Scientist: The target is a nuclease from Alphaproteobacteria, with this sequence: MMAATILCLVASVPDGTTILCSDKTSIRIAGLETGALVPKKARGVLAGLTMGKKVSCLPAGNEGPFIVAKCTLPDQRDLACTLIKAKAGVRSDVSWKRYGLKDC

The starting design is an 84-residue minibinder: QNKLIQFVLGTLSYRLAMEDKDEEFEEKEDEIEEFAEKHAGKEAEEMFEAVIEYFNKEFKGYKFFESEEFKEDFKESLLFIAAQ

How does it sit on the target?

Colleague: Every structure here, like every gain, loss or lack of change, is a computed estimate rather than a measurement. The binder mainly uses helices 1 and 4. Its K3, Q6, F7 and I81 gather around target M51, and Q6 also hydrogen-bonds to the backbone of target V13. Binder Y14 lies against target V45 and L49 and hydrogen-bonds to target R77, while binder M18 meets target A86.

On helix 4, S77 and F80 rest against target G52, with F80 also covering target L9. Binder D20, D22 and D73 form salt bridges with target K87, K41 and K53, respectively. This design is our reference until a trial improves on it.

Scientist: What is your verdict on S13A+Y14N: a help, a hindrance, or neither?

Colleague: A large hindrance to predicted binding. On helix 1, S13 only grazes target K41 and V45, whereas alanine settles against G44. The shorter N14 touches target G48 and L49 but gives up tyrosine's V45 contact and hydrogen bond to R77. Binder M18 also loses target A86, D20 loses its salt bridge, and S77 leaves target G52. Neither edit can be blamed alone.

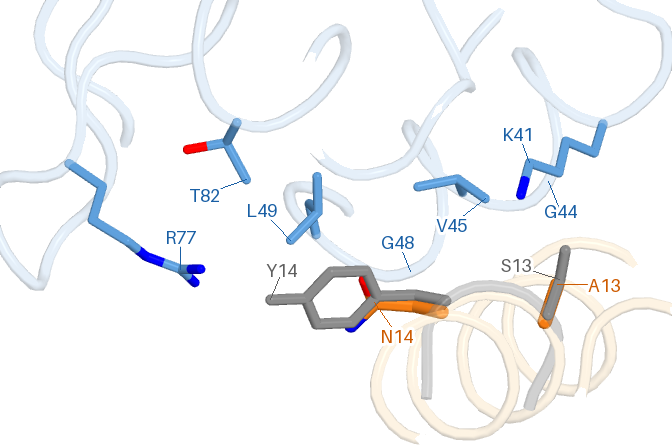
S13A+Y14N beside target K41, G44, V45, G48, L49 and R77, with old side chains gray, new ones orange and target residues blue. Here and below, any dashes link polar atoms that lie close in one sampled model; the text goes by what most predictions agree on, which may be fewer bonds.

Scientist: Does D22E make this a better binder?

Colleague: No, it is predicted to be far worse. This helix 2 residue keeps its salt bridge with target K41, but binder D20 loses its bridge to K87 and binder K3 leaves target S12. The charge is unchanged, so perhaps the extra methylene shifts how the binder sits.

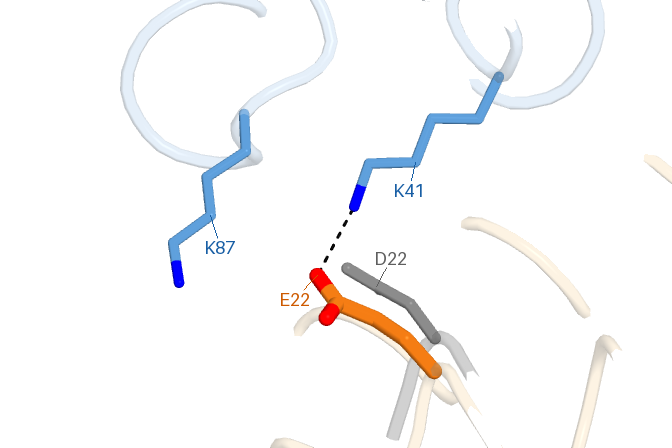
D22E with target K41 and K87.

Scientist: After A83S, does the binder attach better than before?

Colleague: No, it is expected to attach much less well. Neither residue at this helix 4 position has a lasting target contact. Elsewhere, binder Q6 loses target M51 and binder M18 gains target K85. Serine favors helices less than alanine does, which might matter, but the contacts don't explain so large a drop.

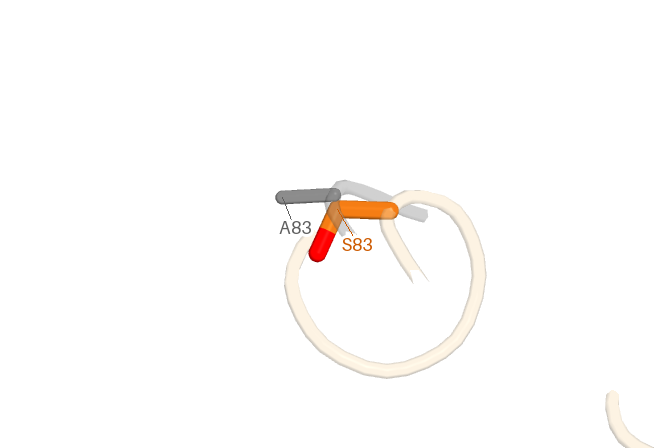
A83S, with no target residue near enough to be drawn.

Scientist: Is Y14Q+E76R a help, a hindrance, or neither?

Colleague: A predicted help, and both edits enter the reference. Q14 loses the hydrogen bond to target R77 but keeps V45 and L49 and adds G48. Position 76, on helix 4, has no persistent contact before or after. Binder Q6, S13 and F80 gain contact with target V13, G44 and S22, respectively, while the links to target A86 and K87 and a hydrogen bond to K53 go. That suggests a small reseating, which either edit could cause.

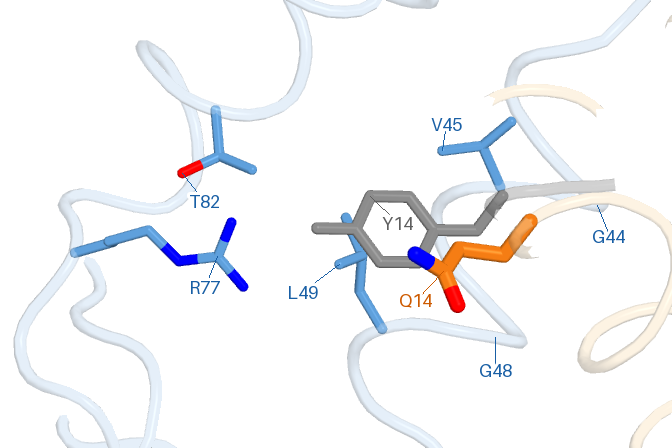
Y14Q with target G44, V45, G48, L49 and R77.

Scientist: Does Q6N+S13T+E26D make a better binder?

Colleague: No, a far worse one in the prediction, with no reliable placement from which to read new contacts. In the reference, Q6 bonds to the backbone of target V13 and nestles against A47 and M51, S13 touches target G44, and E26 on helix 2 has no regular partner. Asparagine may be too short for that backbone bond, but the trial doesn't isolate it.

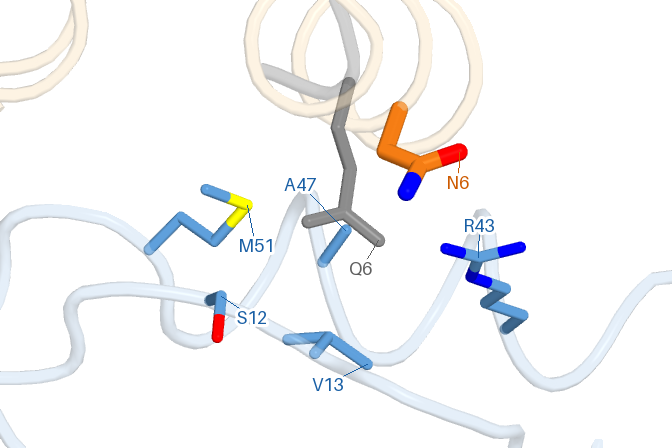
Q6N with target S12, V13, R43, A47 and M51.

Scientist: With K3Y+S13T+Q14W, does it attach better?

Colleague: No, modelled attachment is much poorer. All three helix 1 positions keep their target partners: S12 for position 3, G44 for 13, and V45, G48 and L49 for 14. Binder S77 trades a hydrogen bond to target G52's backbone for one to K53, and F80 loses target S22. Bulkier or branched side chains on helix 1 may displace helix 4, though these modest changes leave the cause uncertain.

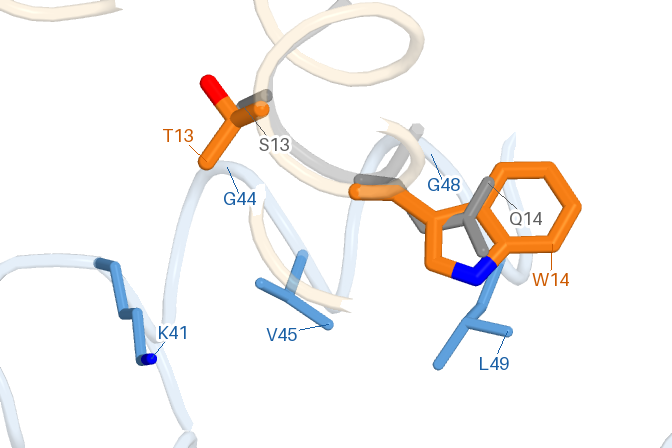
S13T+Q14W with target K41, G44, V45, G48 and L49.

Scientist: How do you judge S77K+Q84N: help, hindrance, or neither?

Colleague: A large computed hindrance. Beforehand, binder S77 hydrogen-bonds to the backbone of target G52, and the terminal Q84 just brushes target S22. Afterwards the binder cannot be placed with confidence, so contacts can't tell us which edit matters or why.

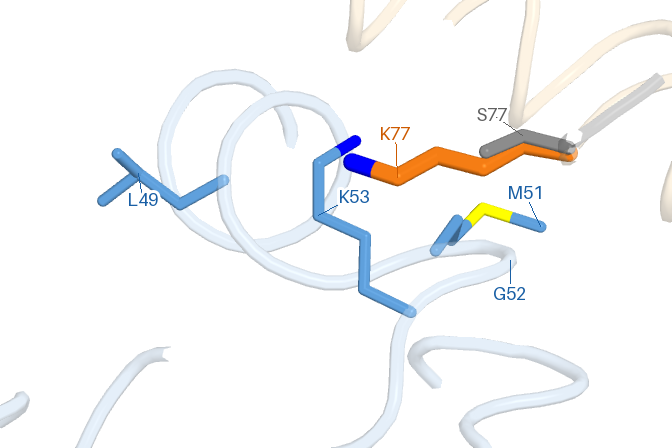
S77K laid onto the earlier design's pose, with target L49, M51, G52 and K53.

Scientist: Does S77R make it a better binder?

Colleague: Yes, it is predicted to, and it joins the reference. Where serine bonds to target G52, arginine hydrogen-bonds to the backbones of G48 and M51 and lies along G52 and K53. Binder R76 now takes up a bond to G52's backbone. Arginine's long side chain ends in several hydrogen-bond donors, well suited to carbonyls exposed near the end of a target helix. These bonds apparently outweigh the nearby positive charge of target K53, the loss of its salt bridge with binder D73, and a lost contact between binder I81 and target G52.

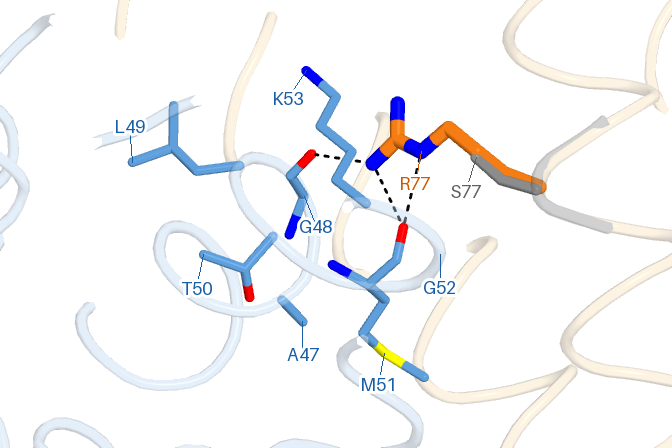
S77R with target G48, M51, G52 and K53.

Scientist: After F7L+I81E+Q84W, is attachment better than before?

Colleague: No, it is predicted to be far weaker. Binder F7 touches target M51, but the smaller leucine holds no consistent contact. E81 still meets M51, placing a charge where isoleucine offers a nonpolar surface. W84 rests more fully on target A11 and S22 than glutamine does, and binder F80 gains A11, but K3 and Q6 lose packing against target S12 and V13. Poorer hydrophobic cover for M51 is a plausible cause, though the edits aren't separated.

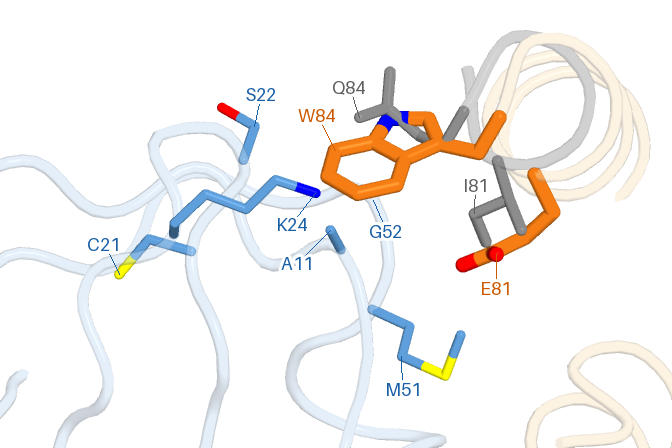
I81E+Q84W with target A11, S22, M51 and G52.

Scientist: What is the verdict on K3P+S13Q+F64V?

Colleague: A help to predicted binding, so all three carry forward. P3 gives up lysine's contact with target S12 and only skims A11 and M51; proline is often tolerated in a helix's first turn. Q13 keeps serine's contact with target G44 and extends to K41. Position 64, in a loop, has no settled target contact either way. Glutamine's reach may contribute, but the credit belongs to the set.

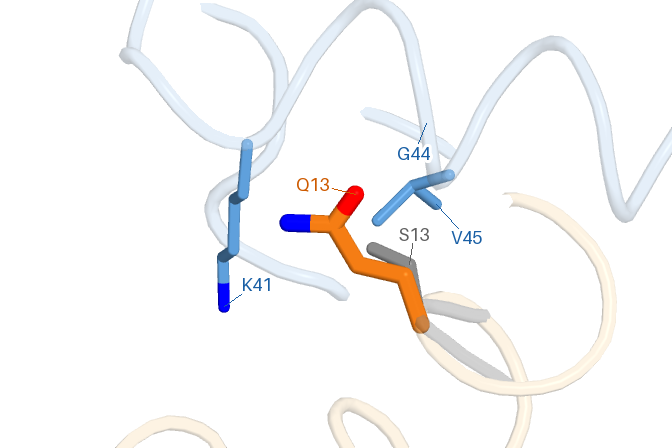
S13Q with target K41, G44 and V45.

Scientist: Does Q14Y make this reference a better binder?

Colleague: No, predicted binding is about the same, and Q14 stays. Both side chains cover target V45, G48 and L49, and tyrosine doesn't recover its hydrogen bond to target R77. This cautions against crediting the earlier Y14Q+E76R gain to glutamine alone, although the surrounding design now differs.

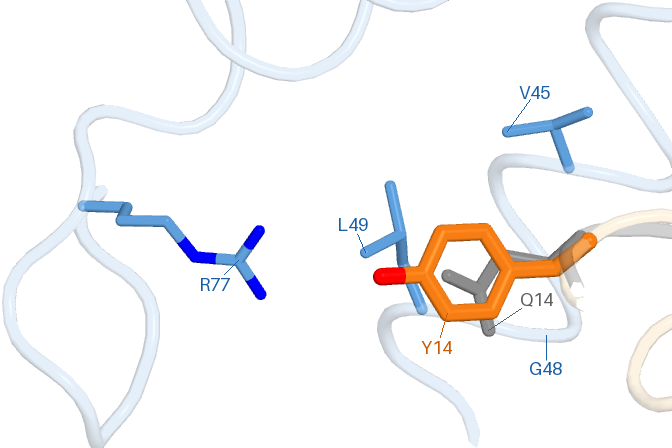
Q14Y with target V45, G48, L49 and R77.

Scientist: Does the binder attach better after D22Y?

Colleague: No, about as before in the model, so D22 remains. Tyrosine still leans against target K41 but cannot form the salt bridge, and binder Q13 loses its K41 contact. That bridge seems dispensable in this design.

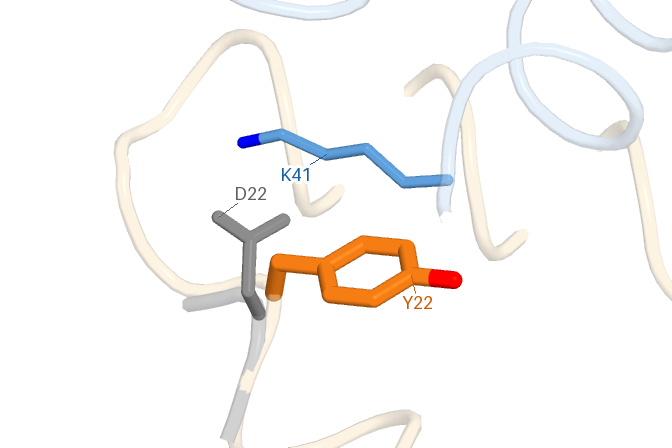
D22Y with target K41.

Scientist: Does A17D help, hinder, or do neither?

Colleague: Neither, really, by the prediction, and it isn't kept. Alanine on helix 1 scarcely reaches target K41 and V45, while aspartate contacts both and forms a salt bridge with K41. Binder D22 meanwhile loses its packing against that lysine. The two acids may simply be sharing one partner, with little net benefit.

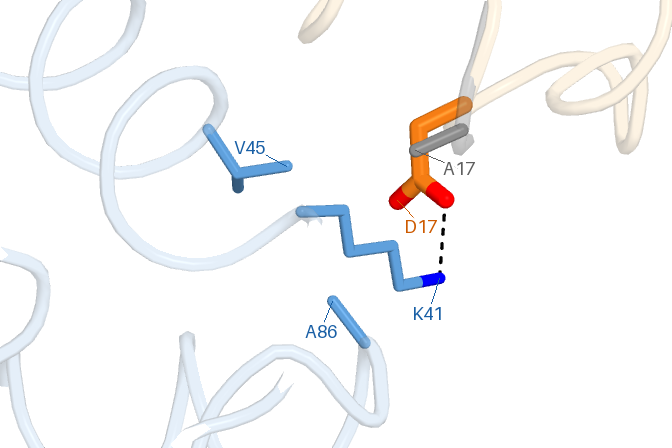
A17D with target K41, V45 and A86.

Scientist: Is it a better binder with P3K+Q14Y+R77N?

Colleague: No, it is predicted to be worse. K3 regains target S12, and Y14 keeps glutamine's partners. Binder N77 touches target G52 but lacks arginine's bonds to the G48 and M51 backbones, although binder D73 recovers its bridge to target K53. Since Q14Y alone changes little, the lost backbone bonds are a likely explanation, but P3K could contribute.

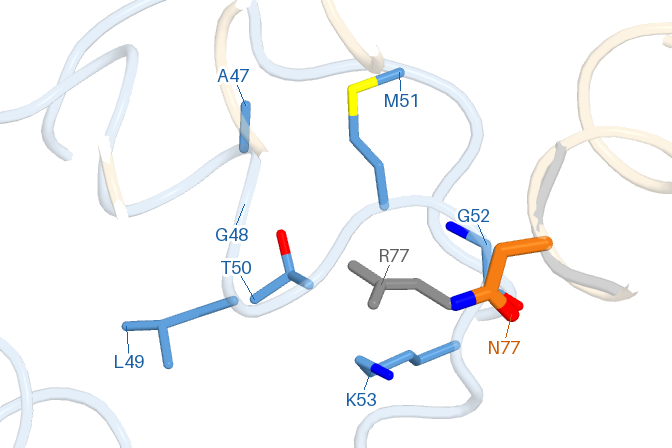
Binder R77N with target G48, M51, G52 and K53.

Scientist: After T11S, does it hold the target better?

Colleague: No, the computed result is about as before, and T11 stays. Both residues make only glancing contact with target G48 from helix 1, so threonine's extra methyl group probably does little at the interface.

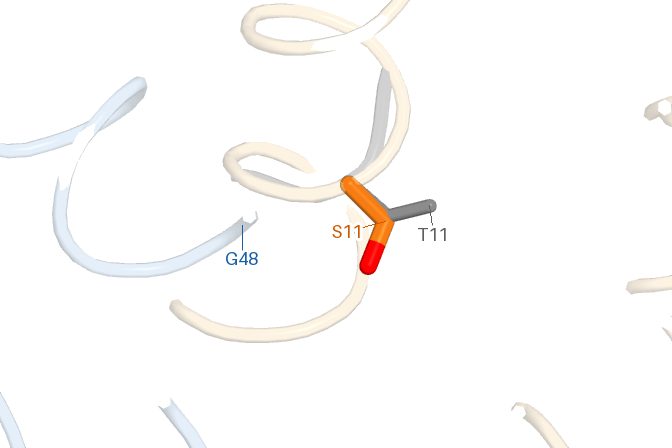
T11S with target G48.

Scientist: And Q14R: a help, a hindrance, or neither?

Colleague: Neither for predicted binding, so the reference stands. Arginine keeps target G48 and L49, loses V45, and brings its positive charge near target R77. Its aliphatic stem may cover enough of the same surface to make those changes tolerable.

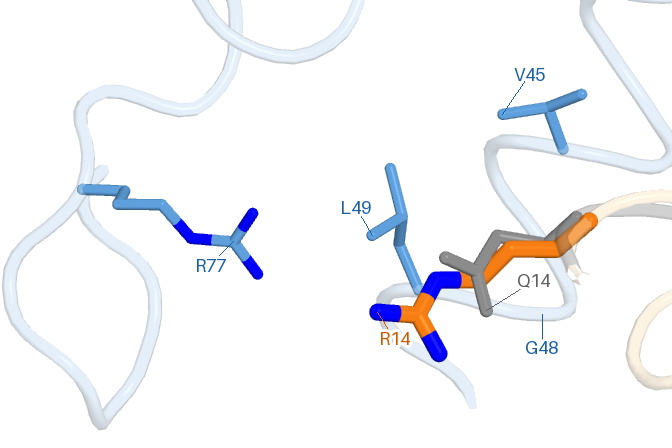
Q14R with target V45, G48, L49 and R77.

Scientist: Does Q6R+F7Y give a better binder?

Colleague: No, a worse one is expected. Y7 retains phenylalanine's contact with target M51. R6 keeps target A47 but loses M51 and V13, including the backbone hydrogen bond, and lies against the positively charged target R43. The lost bond and possible repulsion point toward Q6R, though an effect of F7Y can't be excluded.

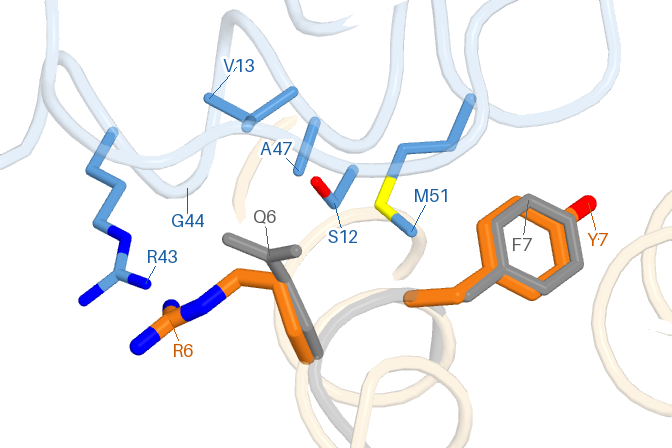
Q6R+F7Y with target V13, R43, A47 and M51.

Scientist: Which design comes out best overall?

Colleague: The one carrying K3P+S13Q+Y14Q+F64V+E76R+S77R. It is predicted to bind far better than the start, and its interface is modelled with confidence. Its sequence is: QNPLIQFVLGTLQQRLAMEDKDEEFEEKEDEIEEFAEKHAGKEAEEMFEAVIEYFNKEFKGYKVFESEEFKEDFKRRLLFIAAQ

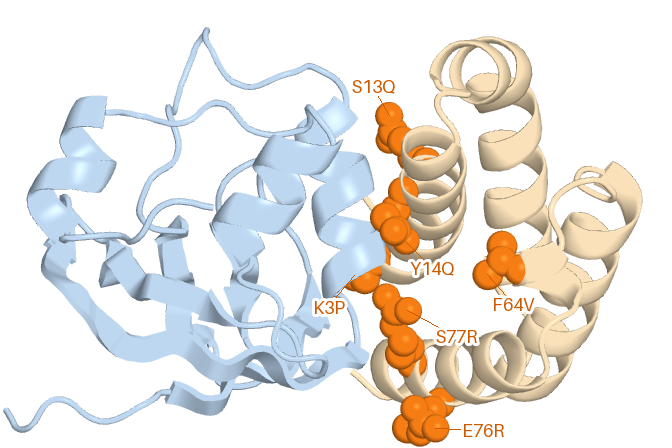
The whole final complex, with the target pale blue, the binder pale orange and side chains that differ from the start as orange spheres.

Scientist: So what does this target want from a binder?

Colleague: The predictions favor hydrophobic cover around target M51, flanked by hydrogen bonds to the target's backbone. Binder F7 and I81 supply that cover, with F80 alongside on target L9 and G52. Glutamine at binder position 6 reaches the backbone of target V13. Arginine at 77 reaches those of target G48 and M51, and is the only edit shown to help on its own.

Along the target helix from K41 to L49, the favored design has glutamines at binder positions 13 and 14, though tyrosine or arginine at 14 does about as well. Binder position 22 accepts aspartate or tyrosine, while glutamate fares badly in the starting design, and a further salt bridge to target K41 adds no clear benefit. Alanine is strongly preferred to serine at binder position 83, despite having no stable target contact.

With less certainty, because these edits come in groups, the predictions favor avoiding a shorter or positive side chain at binder position 6, lysine or asparagine at 77, and smaller or charged replacements for the nonpolar residues around target M51.